The target is a DUF6894 domain-containing protein from Microvirga sp. VF16.

Target sequence: MRCYFHLVSGHNVIADDTGIDVANLQTAEAEARKAIQELRREGEEADEIWDDWQLNVADAAGRVLLSLPLKAVL

Starting antibody Fv, with heavy (HC) and light (LC) chains each numbered sequentially: VH: EVQLVESGGGLVQPGGSLRLSCAASGFIFALHSMSWVRQAPGKGPEWVANIRLFDGKLHYVDSVKGRFTISRDNAKNSLYLQMNSLRAEDTAVYYCARWRPRDNLFLYWGQGTLVTVSS VL: DIQMTQSPSSLSASVGDRVTVTCRASEFISNKLNWYQQKPGKAPKVLIYAADNLESGVPSRFSGSGSGTDFTLTISSLQPEDFATYYCQQGYSYPLTFGQGTKLEIK

In silico complex, binder last:
């Protein structure tokens, strides 16, 4: 299944327009958690980024299959 | 595996233009800040430009301001460098890099593409 | 602009040697100093970030130290694959700048 990984905060969207192929939703969640951990290492971003943003895993139709607040991932 | 593959380098006369491309794979390109770094033959690397993830902010080394434009297309997993008004001192291998803003670290680099500016 | 001065410019050493290379910033950069290794025909590869943090997958014989303006990269027991050019790079302020390199050659 092809999943798309979008960063979302209120009106702001940083869209993943390419997506990646994953075997199932469990694998998609693992990729999402890995991406958030990488973002935590990369960012100088203020605590408000971590409080206000989430990573949405969507299908090709744009339906949100999973939503992970950035602050919820260690 | 993270891969960055640059293309579009070549021989060009002074005053000419080139557009460099960088194809990304092995990571979710849309979720990362990116940079261009160049290296002239026999010299150390020189940071050229970057594009920041969360605000899209652009920075350039002074020697390329007004001549070079960094851009990205998340639909194509691609980073670009439009280079105009090229000069002999722009001759270098140009690397696409995944940039970590916290440390200003160039974490992953492509293999590079050679740009030669010569009469 | 912050200028980064590396020394020595080149160094000959034997496998098993302890090797130290230095990097000096022209002004204060806190701990915002990164080290890279580059082999001929290849892109640079990260070794150390923020002066003393070893990047994942880098052998533990590499270490970094320093703060302010004076920084050191140490290889505790040189291996054949360590013959390369080493660069420091400051991440404190724009423009981001690199040293001119230290070439490490087999003796």
């Amino acid at each position: 299944m092809r999943c798309y990984f979008h960063l979302v905060s209120g009106h702001n969207v940083i869209a993943d327009d390419t997506g990646i192929d994953v075997a199932n939703l469990q694998t998609a969640e693992a990729e999402a958690r890995k991406a958030i951990q990488e973002l935590r290492r990369e960012g100088e971003e203020a605590d408000e980024i971590w409080d206000d943003w989430q990573l949405n895993v969507a299908d090709a139709a744009g339906r949100v299959l999973l939503s992970l607040p950035l602050k919820a991932v260690l | 595996e993270v891969q960055l593959v640059e293309s579009g380098g070549g021989l060009v006369q002074p005053g000419g233009s080139l557009r460099l491309s960088c194809a990304a794979s092995g990571f979710i390109f849309a979720l990362h800040s990116m940079s261009w770094v160049r290296q002239a033959p026999g010299k150390g690397p020189e940071w050229v430009a970057n594009i920041r993830l969360f605000d899209g902010k652009l920075h350039y080394v002074d020697s390329v301001k007004g001549r070079f434009t960094i851009s990205r297309d998340n639909a194509k997993n691609s980073l670009y460098l439009q280079m105009n008004s090229l000069r002999a001192e722009d001759t270098a291998v140009y690397y696409c890099a995944r940039w970590r803003p916290r440390d200003n670290l160039f974490l992953y680099w492509g293999q590079g593409t050679l740009v030669t500016v010569s009469s | 602009d912050i200028q980064m001065t590396q020394s020595p410019s080149s160094l000959s050493a034997s496998v098993g040697d302890r090797v130290t290379v230095t990097c000096r910033a022209s002004e204060f950069i806190s701990n915002k100093l990164n080290w890279y290794q580059q082999k001929p025909g290849k892109a640079p590869k990260v070794l150390i970030y923020a002066a003393d943090n070893l990047e994942s997958g880098v052998p533990s014989r590499f270490s970094g130290s320093g703060s302010g303006t004076d920084f050191t990269l140490t290889i505790s027991s040189l291996q054949p694959e360590d013959f390369a050019t080493y660069y420091c790079q400051q991440g404190y302020s724009y423009p981001l700048t690199f040293g001119q390199g230290t070439k490490l050659e087999i003796k």

All structures and outcomes here are computed, and none is measured in an experiment.

Q: What does HC L31F/R52K/F54W do? HC Leu31 touches target Leu7, HC Arg52 has no stable partner, and HC Phe54 lies against target Leu7, Ile14, Leu39, Glu45, Ile49 and Trp53.

A: Predicted binding is improved, and this variant becomes the working design. HC Phe31 reaches target Phe5, Leu7, Ile14, Ala35, Leu39 and Leu55. HC Lys52 meets target Glu44, while HC Trp54 keeps target Leu7, Ile14, Ile49 and Trp53. Fuller coverage of this hydrophobic surface probably helps, though no replacement can be credited alone.

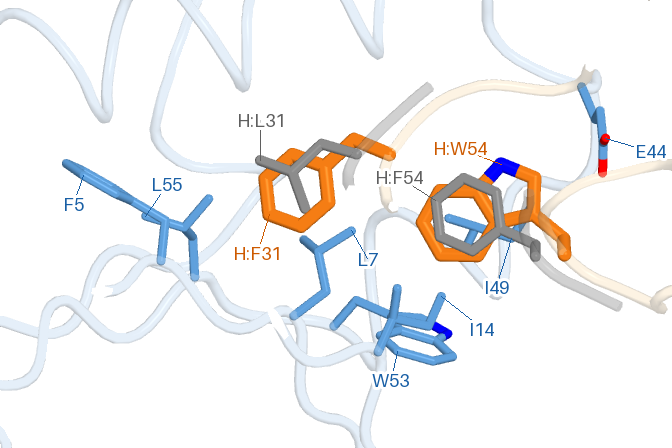
HC F54W and L31F near target Phe5, Leu7, Ile14 and Trp53, with old side chains gray, new ones orange and target residues blue. These views use one predicted model apiece and draw its polar contacts as dashes; the discussion ignores those that don't recur across predictions.

Q: How does HC A30S/P101S/L107F fare? HC Ala30 grazes target Ile14 and Ala15, HC Pro101 target Glu42 and Glu44, and HC Leu107 target Glu42.

A: It scores below the working design. HC Ser30 hydrogen-bonds to the backbone of target Ala15, while HC Ser101 and Phe107 only brush target Glu42. The contacts do not explain the decline.

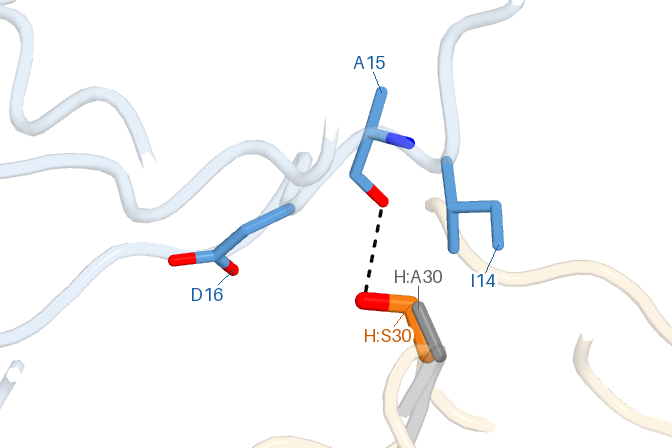
HC A30S beside target Ile14, Ala15 and Asp16.

Q: HC Leu53, in CDR-H2, rests on target Ile14. What happens with L53V?

A: The predicted effect is negative. HC Val53 makes no lasting contact, presumably because it is too short to reach that hydrophobic strand residue.

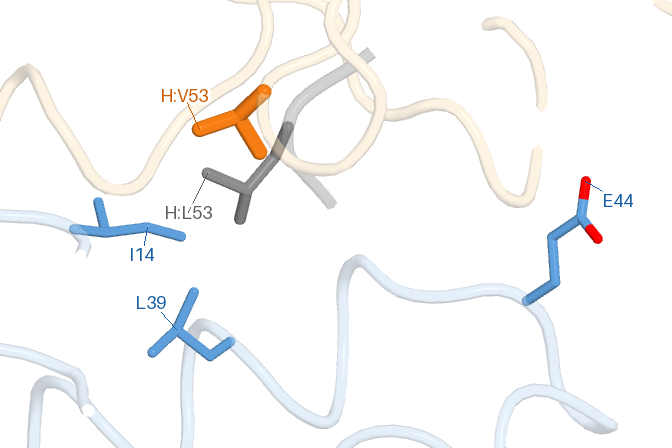
HC L53V with target Ile14, Leu39 and Glu44.

Q: HC His32, in CDR-H1, hydrogen-bonds to target Glu42. What is the effect of H32L?

A: The variant is less likely to bind, by the model. HC Leu32 has no stable partner, and a new salt bridge from HC Lys52 to target Glu45 does not compensate. Leucine cannot hydrogen-bond through its side chain, which probably makes it a poor neighbor for this acidic helix face.

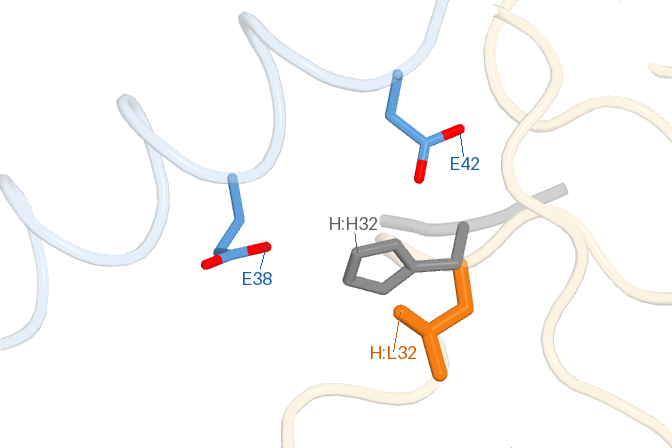
HC H32L with target Glu38 and Glu42.

Q: What about HC I28H/A30S/S33N? HC Ile28 sits against target Phe5 and Asp16, HC Ala30 skims target Ile14 and Ala15, and HC Ser33 has no regular contact.

A: Predicted binding is greatly reduced. HC His28 keeps target Phe5 but loses Asp16, HC Ser30 and Asn33 touch only lightly, and HC Phe31 loses target Leu39. Together the replacements may disturb how CDR-H1 sits on the hydrophobic patch.

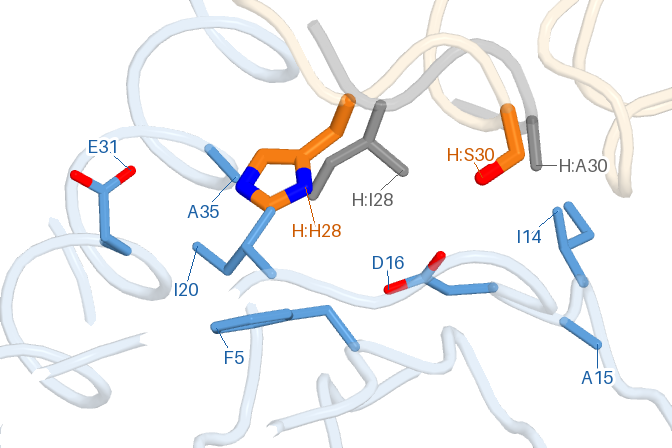
HC I28H and A30S near target Phe5, Ile14, Ala15 and Asp16.

Q: HC His32 bonds to target Glu42, and HC Trp54 covers target Leu7, Ile14, Ile49 and Trp53. How does H32N/W54Y compare?

A: It is inferior by the score. HC Asn32 only grazes target Glu42, and HC Tyr54 lies against target Ile49 and Trp50, away from Leu7 and Ile14. HC Ser33 gains a hydrogen bond to target Glu42, but HC Arg98 loses its salt bridge there. Either the polar or the hydrophobic losses could be responsible.

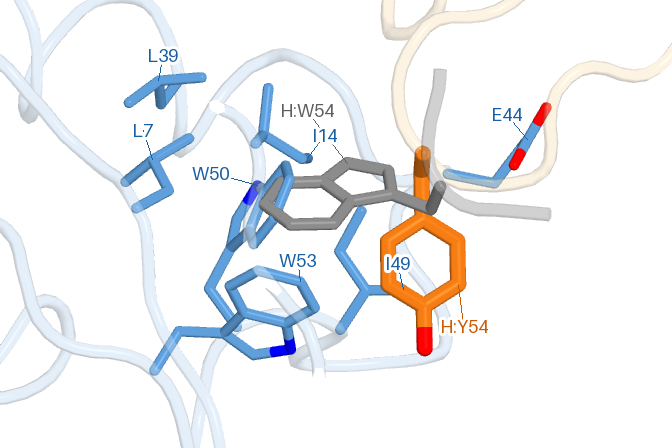
HC W54Y with target Leu7, Ile14, Ile49, Trp50 and Trp53.

Q: What follows from HC L53Y/R98K? HC Leu53 contacts target Ile14, and HC Arg98 forms a salt bridge with target Glu42.

A: Predicted binding is reduced. HC Lys98 keeps the bridge, and HC Tyr53 reaches target Ile14, Leu39 and Trp50. However, HC Trp54 loses target Leu7 and Ile14, so the new ring may gain its contacts at its neighbor's expense.

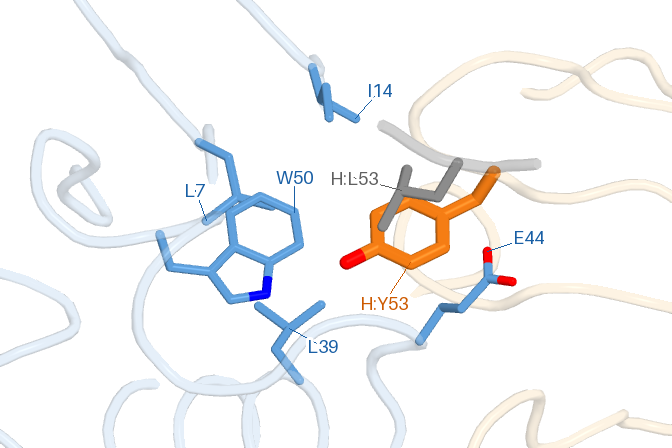
HC L53Y with target Leu7, Ile14, Leu39 and Trp50.

Q: HC Phe31 occupies the hydrophobic patch around target Phe5 and Leu7, and HC Arg102 hydrogen-bonds to the backbone of target Arg40 and Gly43. What does F31Y/R102T do?

A: This variant scores far below the working design. HC Tyr31 bonds to the backbone of target Phe5 but loses Ile14, and HC Thr102 merely rests on target Gly43. The hydroxyl may fit poorly among nonpolar side chains, and threonine lacks arginine's reach. Their separate costs are unknown.

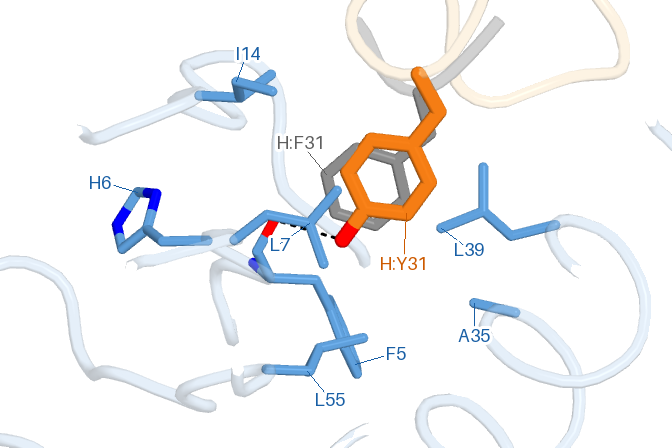
HC F31Y with target Phe5, Leu7, Ile14, Ala35, Leu39 and Leu55.

Q: How does HC I28V/P101Q fare? HC Ile28 touches target Phe5 and Asp16, while HC Pro101 brushes target Glu42 and Glu44.

A: The predicted effect is negative. HC Gln101 makes a backbone-to-backbone hydrogen bond with target Glu42, but HC Val28 keeps only target Asp16. Lost packing against the target's Phe5 ring, or the loss of proline's rigidity, may outweigh the new bond.

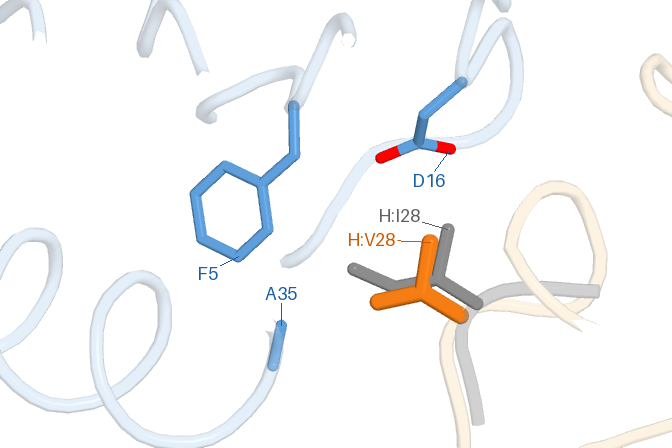
HC I28V with target Phe5, Asp16 and Ala35.

Q: What happens when HC His32, the hydrogen-bond partner of target Glu42, undergoes the replacement H32K?

A: The variant is superior by the score and becomes the working design. HC Lys32 forms salt bridges with target Glu38 and Glu42, which lie a helical turn apart. A long, positively charged side chain can serve both, which likely explains its advantage over histidine and fits the weaker results with leucine and asparagine.

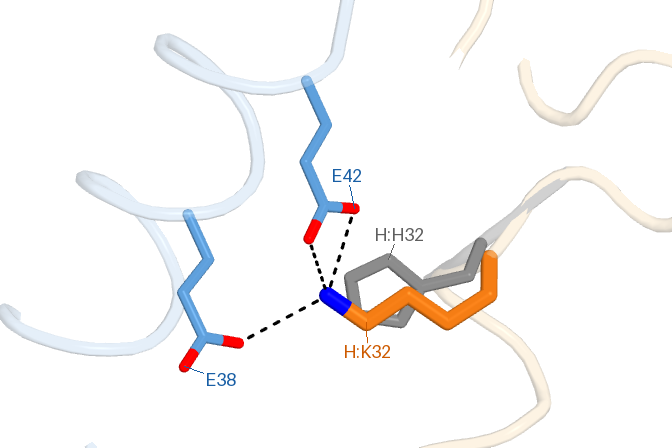
HC H32K with target Glu38 and Glu42.

Q: HC Ala30 lightly touches target Ile14 and Ala15, and HC Leu107 lightly touches target Glu42. What is the effect of A30G/L107E?

A: By the model, this variant is much less likely to bind. HC Gly30 only skims target Ile14, and HC Glu107 has no stable partner. HC Ile28 loses target Asp16, and HC Lys32 loses its bridge to target Glu38. Glycine may loosen CDR-H1, and the added negative charge may be unwelcome near target Glu42.

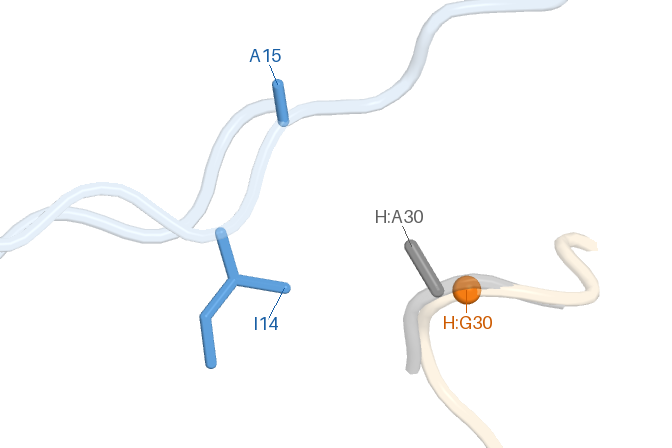
HC A30G with target Ile14 and Ala15.

Q: HC Phe31 lies against target Phe5, His6, Leu7, Ile14, Leu39 and Leu55. What does F31P do?

A: Predicted binding is sharply reduced. The model cannot place the binder reliably, so no new contacts can be described. Proline removes the aromatic ring and restricts the backbone, and either could undo the fit of CDR-H1.

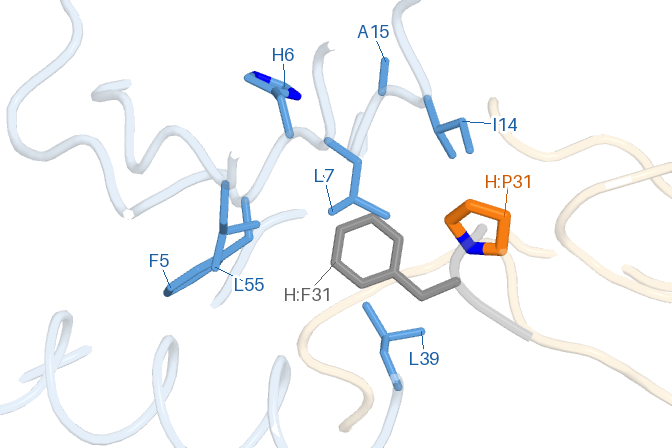
HC F31P with target Phe5, Leu7, Ile14, Leu39 and Leu55.

Q: HC Asp103, in CDR-H3, has no regular contact with the target. What about D103E?

A: Predicted binding is essentially unchanged, and the working design keeps aspartate. HC Glu103 also stays clear of the target, as might be expected of a small change that preserves charge.

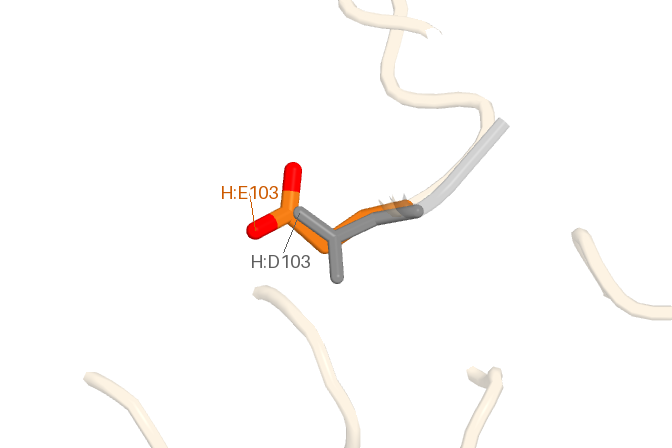
HC D103E, with no target residue close enough to be drawn.

Q: How does HC L53F/P101S/R102F compare? HC Leu53 touches target Ile14, HC Pro101 grazes target Glu42 and Glu44, and HC Arg102 bonds to the backbone of target Arg40 through Gly43.

A: It is inferior by the score. HC Phe53 reaches target Ile14, Leu39 and Trp50, while HC Trp54 loses target Leu7 and a hydrogen bond to Glu45. HC Ser101 touches only lightly. HC Phe102 lies along target Glu42 to Glu44 and keeps the main-chain bond to Glu42, but its ring cannot replace arginine's other hydrogen bonds. Those losses and crowding in CDR-H2 are both plausible causes.

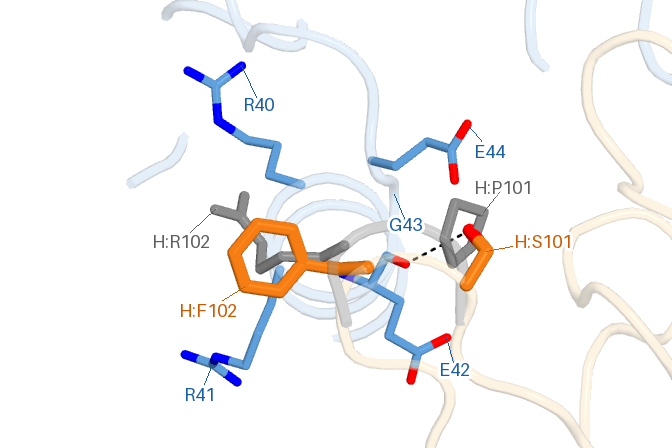
HC R102F and P101S along target Arg40 to Glu44.

Q: HC Leu58 has no stable target contact, and HC Leu107 just brushes target Glu42. What follows from L58T/L107G?

A: It scores above the working design and takes its place. Neither new residue holds a contact with the target. HC Ile28 gains target Ile20, while HC Leu53 loses target Ile14 and HC Arg98 loses its bridge to target Glu42. These contacts do not account for the gain, which may be indirect.

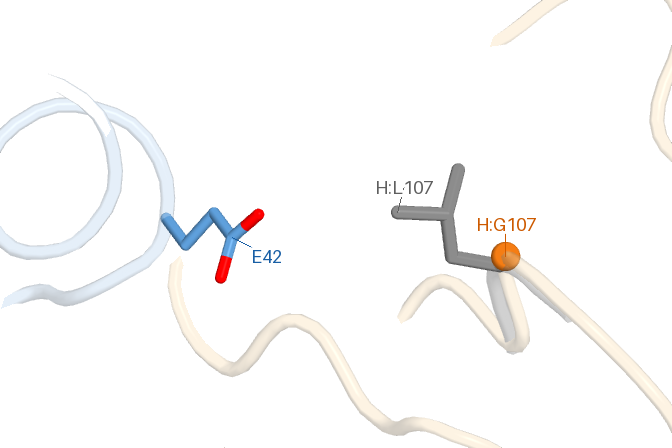
HC L107G with target Glu42.

The best design carries HC L31F/H32K/R52K/F54W/L58T/L107G with the LC unaltered. It scores far above the start, and its interface is predicted with confidence.

Final sequence: VH: EVQLVESGGGLVQPGGSLRLSCAASGFIFAFKSMSWVRQAPGKGPEWVANIKLWDGKTHYVDSVKGRFTISRDNAKNSLYLQMNSLRAEDTAVYYCARWRPRDNLFGYWGQGTLVTVSS VL: DIQMTQSPSSLSASVGDRVTVTCRASEFISNKLNWYQQKPGKAPKVLIYAADNLESGVPSRFSGSGSGTDFTLTISSLQPEDFATYYCQQGYSYPLTFGQGTKLEIK

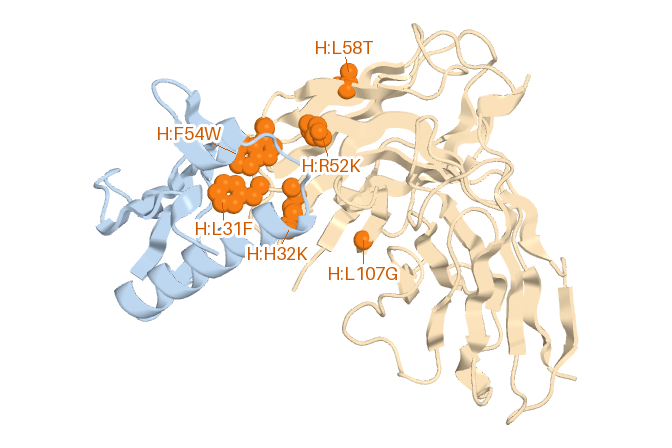
The whole final complex, with the target pale blue, the binder pale orange and side chains that differ from the start as orange spheres.

The predictions favor a binder that covers the target's hydrophobic patch and complements the acidic helix beside it, here entirely through the HC. Phenylalanine at HC 31 and tryptophan at HC 54 cover target Leu7, Ile14 and their nonpolar neighbors, with isoleucine at HC 28 against target Phe5, Asp16 and Ile20. Lysine at HC 32 pairs with target Glu38 and Glu42. Arginine at HC 102 hydrogen-bonds to the target backbone from Arg40 to Gly43, where the helix ends. HC Arg100 against target Glu42 and framework HC Asn77 bonded to target Thr18 complete the interface.

The model disfavors proline at HC 31, leucine at HC 32 and valine at HC 53. Other cautions are less certain because they come from combined replacements: tyrosine at HC 31 or 54, an aromatic ring at HC 53, glutamate at HC 107, and replacing HC Ile28, Ala30, Pro101 or Arg102. Throughout, the predictions give little reason to add a contact at the cost of the aromatic packing or the charge pairing of HC Lys32.